# Designing an antibody Fv against an HPt domain-containing protein

The target is an HPt domain-containing protein from unclassified Desulfobacteraceae.

Target (residues cited without a chain label): MDHILDKQALMDMIDHNADLLKELIRLYLANLPKLMAQIKEGVLKKDGSMIEQPAHALKGMSYNISAQKIASAALTLEKTGRSNDLTQIQENYAVLEKEAQDLENVLNALLQSAG

Starting Fv (residues labelled VH or VL, numbered sequentially along each chain): VH: QVQLQQSGADLVRPGASVKLSCTASGFLIEQSSVHWVKQRPEQGLEWIGRISPEYASIKYAPKFQDKATLTADTSSNTAYLQLSSLTSEDTAVYYCGRNATFTSWGQGTTLTVSS VL: DIVMTQSQKLMSTSVGDRVSITCKASQIVRRFHAWYQQKPGQSPKPLIYLVFLRPTGVPDRFTGSGSGTDFTLTINNVQSDDLADYFCLQFFTSPRTFGAGTKLELK

All structures and outcomes here are computed predictions, with no laboratory measurement behind them.

## 1. VL R30L

Is VL R30L predicted to give the target a stronger partner than the starting design?

Result: No, a weaker one. VL Arg30, in CDR-L1, lies against target Tyr63 and Asn64. With leucine, the complex cannot be placed reliably, so the cause is unclear. The start remains the working design.

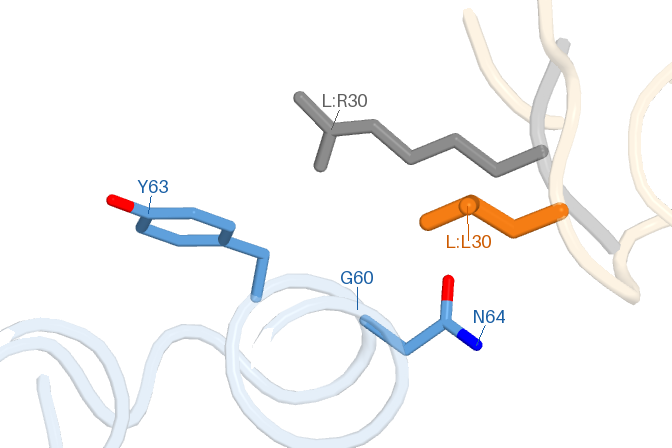
VL R30L near Tyr63 and Asn64, with the old side chain gray, the new one orange and target residues blue. The close-ups each come from a single predicted structure, whose polar contacts are dashed; a bond that most other predictions lack is treated as absent in the text.

## 2. VH S52Y/N99Q and VL R31I

Does the VH S52Y/N99Q plus VL R31I variant lose or gain predicted affinity?

Result: It gains, and becomes the working design. In CDR-H2, VH Ser52 only grazes His16, whereas the larger tyrosine rests against Asp15 and His16. In CDR-H3, VH Gln99 turns packing on Asn17 into a hydrogen bond. VL Ile31 contacts Asn64, where arginine contacted Leu27. No substitution can be credited individually.

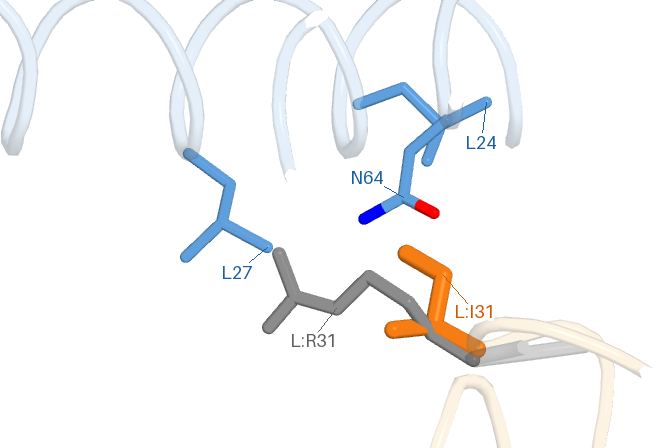
VL R31I with Leu24, Leu27 and Asn64.

## 3. VL F92W

Does VL F92W enhance predicted binding?

Result: No, it greatly reduces it. VL Phe92, in CDR-L3, makes a nonpolar contact with Met13. Tryptophan yields no dependable pose, perhaps because its double ring is too bulky here.

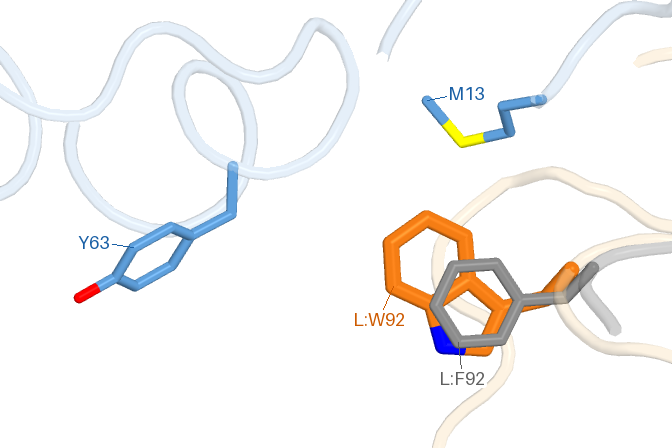
VL F92W with Met13 and Tyr63.

## 4. VH S33A and VL Y49N

Should VH S33A with VL Y49N make a stronger partner in the prediction?

Result: No, a weaker one. In CDR-H1, VH Ala33 lacks the hydroxyl with which serine hydrogen-bonds to Asp15. Framework VL Tyr49 covers Leu20, while the smaller asparagine only brushes Leu20 and Glu23. Either loss could be responsible.

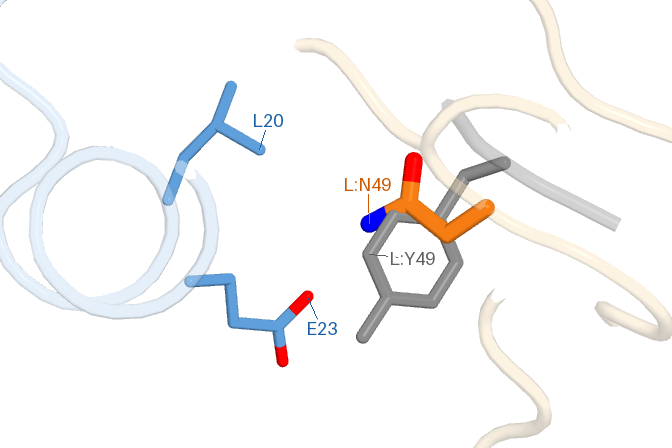
VL Y49N with Leu20 and Glu23.

## 5. VL F52Y

Does the VL F52Y variant lose or gain predicted affinity?

Result: Neither, and the working design stays. VL Phe52, in CDR-L2, sits against Leu27. Tyrosine holds no consistent target contact, so that particular contact may be dispensable.

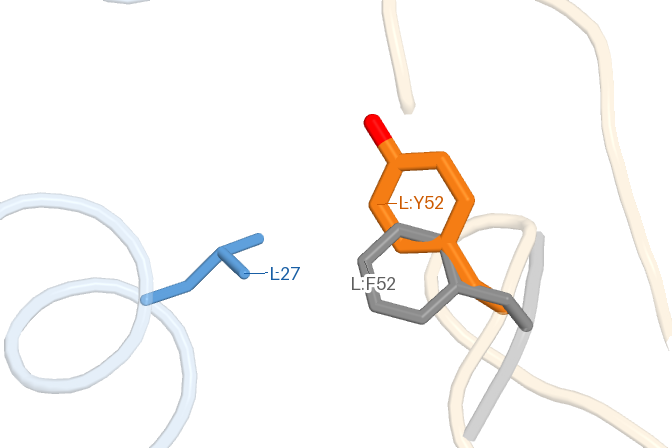
VL F52Y with Leu27.

## 6. VH S33H and VL R30S

Is VH S33H with VL R30S expected to enhance binding?

Result: No, predicted binding falls sharply, with no reliable pose. The pair replaces the VH Ser33 hydroxyl that bonds to Asp15, along with VL Arg30, which touches Tyr63 and Asn64 and bonds to the Tyr63 backbone. Their effects cannot be separated.

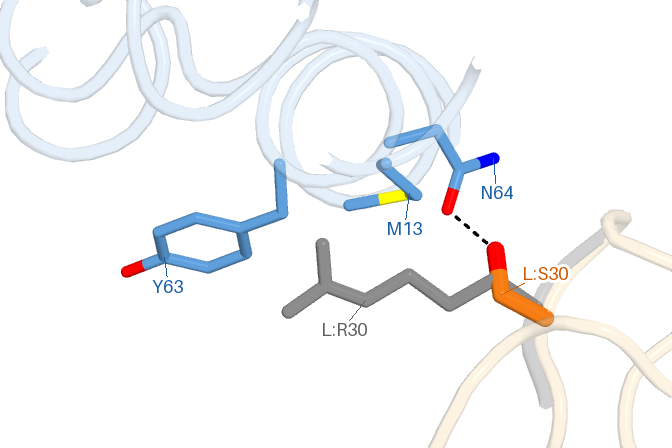
VL R30S with Met13, Tyr63 and Asn64.

## 7. VL R30L

On the current working design, does VL R30L give a stronger predicted partner?

Result: Yes, and it is carried forward. Leucine gives up arginine's hydrogen bond to the Tyr63 backbone but still packs against Tyr63 and Asn64. The same substitution lost ground in variant 1, so its value appears to depend on the intervening changes, possibly the neighbouring VL Ile31.

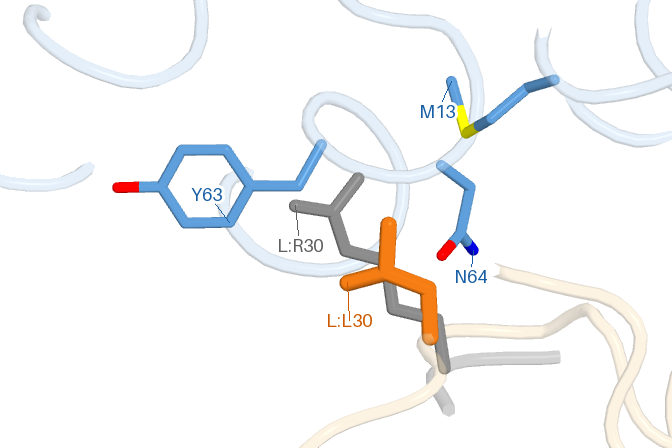
VL R30L with Met13, Tyr63 and Asn64.

## 8. VL L53K/F91Y

Does the VL L53K/F91Y variant lose or gain predicted affinity?

Result: It gains substantially and becomes the working design. In CDR-L2, VL Leu53 hardly reaches Glu23, while the longer, positive lysine forms a salt bridge with it. VL position 91, in CDR-L3, remains marginal near Leu20. The charge pair is the likelier explanation, though it is not tested alone.

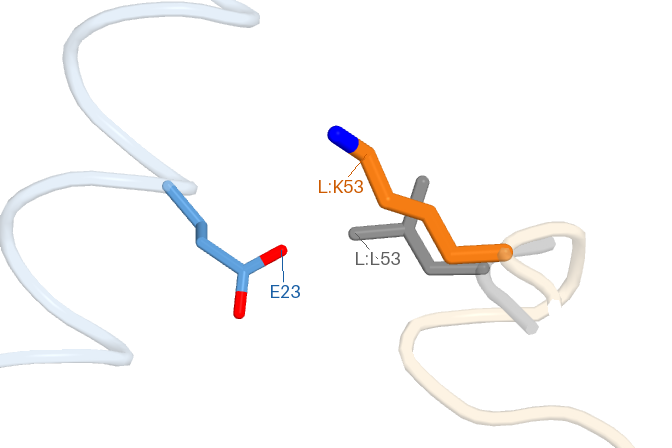
VL L53K with Glu23.

## 9. VL L30W/F32L

Does VL L30W/F32L enhance modelled binding?

Result: No, it reduces it markedly. VL Trp30 leaves Tyr63 and lies against Leu24, Asn64 and Ile65. The smaller VL Leu32 retains phenylalanine's contacts with Met13 and Leu24 but loses Ile14, and VL Ile31 lets go of Asn64. Together the substitutions seem to upset the fit of CDR-L1.

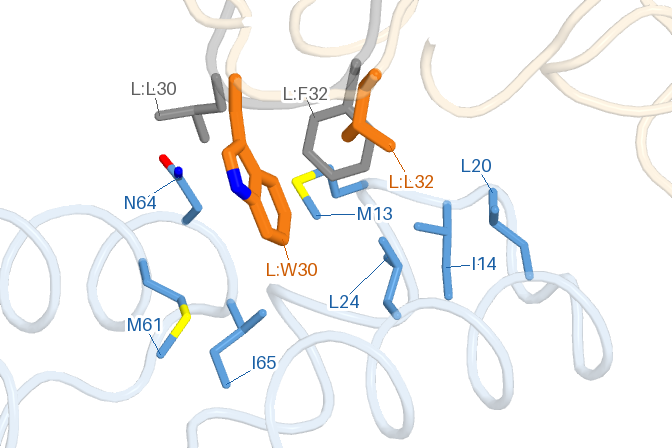
VL L30W/F32L with Met13, Ile14, Leu24, Asn64 and Ile65.

## 10. VH R50Y and VL I31T

Is VH R50Y with VL I31T predicted to make a stronger partner?

Result: No, a far weaker one, without a trustworthy pose. Neutral tyrosine cannot reproduce the salt bridge from VH Arg50, in CDR-H2, to Asp15. Threonine also puts a smaller, polar side chain where VL Ile31 meets Asn64. Either may contribute.

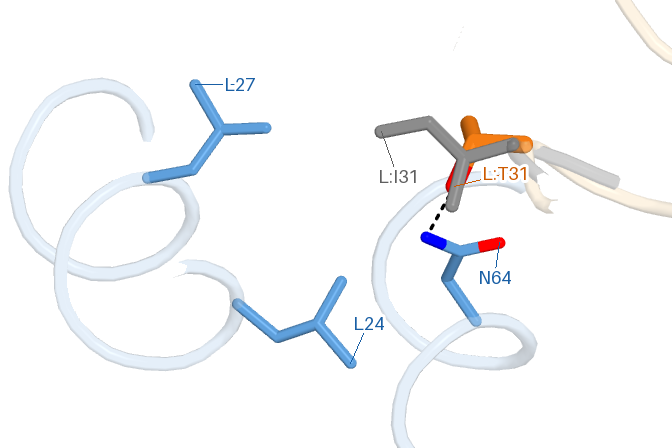
VL I31T with Leu24, Leu27 and Asn64.

## 11. VL L30S

Does the VL L30S variant lose or gain predicted affinity?

Result: It loses heavily. Serine hydrogen-bonds to Asn64, but leucine's packing on Tyr63 and Asn64 disappears, as does the backbone hydrogen bond from VL Ile31 to Asn64. A small polar side chain probably covers too little of this patch.

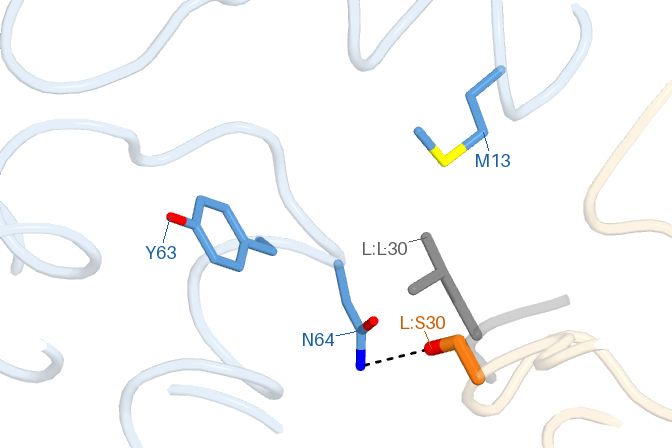
VL L30S with Met13, Tyr63 and Asn64.

## 12. VL I31W

Is VL I31W expected to enhance binding?

Result: No, predicted binding drops steeply. Tryptophan keeps both of isoleucine's interactions with Asn64 and adds Leu24, Leu27 and Met61. The contacts do not explain the loss: touching more of the target need not mean fitting it better.

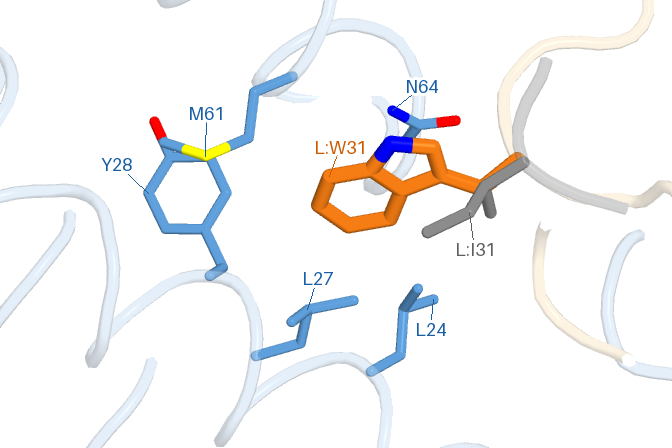
VL I31W with Leu24, Leu27, Met61 and Asn64.

## 13. VH R50Q and VL I31V/F32M

Does VH R50Q with VL I31V/F32M give a stronger predicted partner?

Result: No, a much weaker one, whose pose is unresolved. VH Gln50 lacks the charge that pairs with Asp15, VL Val31 shortens the side chain at Asn64, and flexible VL Met32 replaces the ring against Met13, Ile14 and Leu24. None can be singled out.

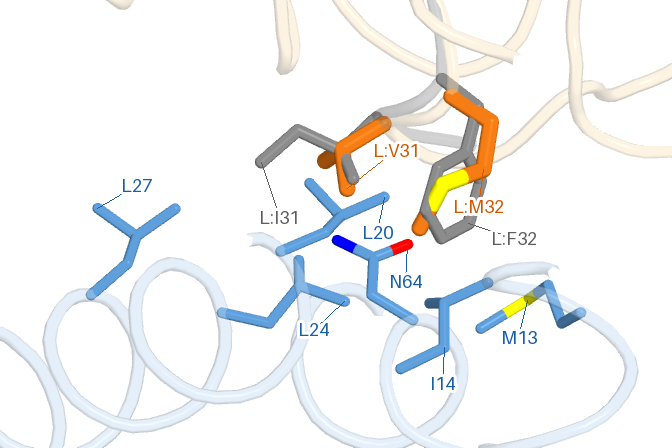
VL I31V/F32M with Met13, Ile14, Leu24 and Asn64.

## 14. VL F52A

Does the VL F52A variant lose or gain predicted affinity?

Result: It loses a great deal. Alanine gives up Leu27, and VL Ile31 loses its backbone bond to Asn64. Tyrosine also lost Leu27, without penalty, on an earlier working design, so a large ring here may matter more for supporting nearby loops than for that contact.

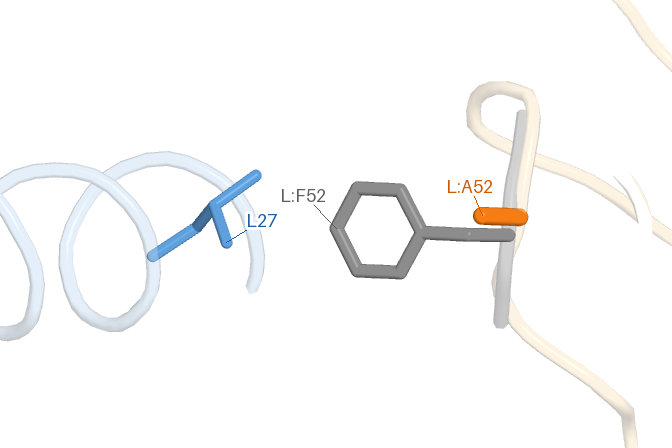
VL F52A with Leu27.

## 15. VL L30V/L50S/F52H

Does VL L30V/L50S/F52H enhance computed binding?

Result: No, it reduces it severely. VL Val30 leaves Tyr63 and only skims Leu24, Leu27 and Asn64. In CDR-L2, VL Ser50 trades leucine's packing on Leu20 for a hydrogen bond to Glu23, and VL His52 loses Leu27. VL Ile31 parts from Asn64 and VL Phe32 from Met13, suggesting that thinner nonpolar packing lets the binder shift.

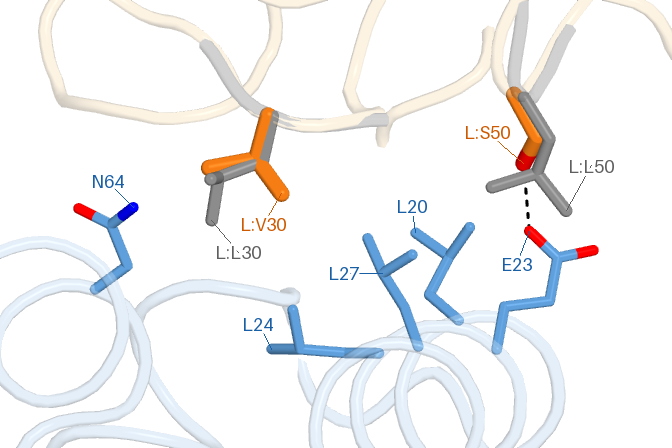
VL L30V/L50S with Leu20, Glu23, Leu24, Leu27 and Asn64, the old binder laid onto the new pose.

## 16. VH Y52K/Y55N and VL K53H

Should VH Y52K/Y55N with VL K53H make a stronger partner in the prediction?

Result: No, a far weaker one that cannot be placed with confidence. Both CDR-H2 tyrosine rings against His16 are removed, including VH Tyr52, which also bonds to its backbone. Shorter and mostly neutral, VL His53 is a poor stand-in for lysine opposite Glu23. Any of these could matter.

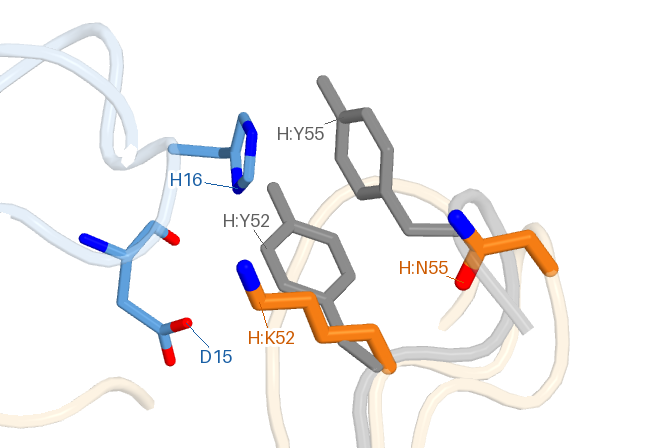
VH Y52K/Y55N with Asp15 and His16, the variant laid onto the earlier design's pose.

## 17. VL I31L

Does the VL I31L variant lose or gain predicted affinity?

Result: It loses considerably. Leucine still touches Asn64 and adds Leu24, but the backbone hydrogen bond to Asn64 is gone. The two side chains are isomers, so shape probably matters here, as tryptophan also suggests.

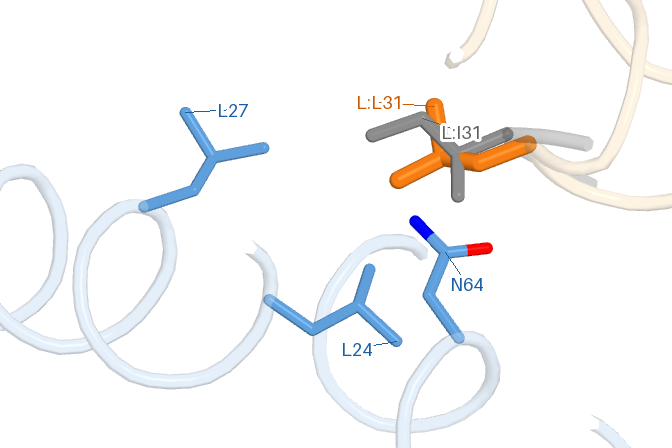
VL I31L with Leu24, Leu27 and Asn64.

## What the predictions favor

The best design is variant 8, carrying VH S52Y/N99Q and VL R30L/R31I/L53K/F91Y. It is predicted to bind far better than the start, with a confidently modelled interface.

Final sequence: VH: QVQLQQSGADLVRPGASVKLSCTASGFLIEQSSVHWVKQRPEQGLEWIGRIYPEYASIKYAPKFQDKATLTADTSSNTAYLQLSSLTSEDTAVYYCGRQATFTSWGQGTTLTVSS VL: DIVMTQSQKLMSTSVGDRVSITCKASQIVLIFHAWYQQKPGQSPKPLIYLVFKRPTGVPDRFTGSGSGTDFTLTINNVQSDDLADYFCLQYFTSPRTFGAGTKLELK

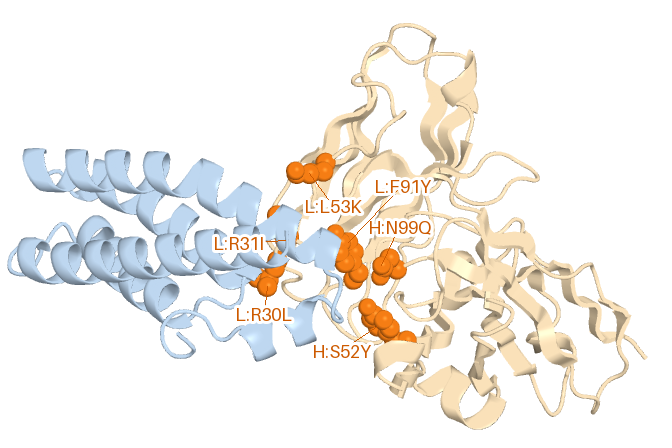
The final complex, with the target pale blue, the binder pale orange and side chains changed from the start as orange spheres.

The predictions favor nonpolar cover for the target's helices: VL Phe32 on Met13, Ile14 and Leu24, VL Phe92 on Met13, VL Leu50 on Leu20, and a large ring at VL position 52 near Leu27. At Tyr63 and Asn64 they favor VL Leu30 alongside VL Ile31, whose backbone bonds to Asn64.

The target's acidic residues appear to suit positive partners, VH Arg50 for Asp15 and VL Lys53 for Glu23, which also accepts a hydrogen bond from VL Tyr49. VH Tyr52 and VH Tyr55 cover the loop residue His16. Support for these polar sites comes from combined substitutions, so their individual importance is less certain.

The predictions argue against tryptophan at VL positions 31 and 92, leucine at VL 31, serine at VL 30 and alanine at VL 52. More tentatively, they discourage removing either positive charge or the rings against His16.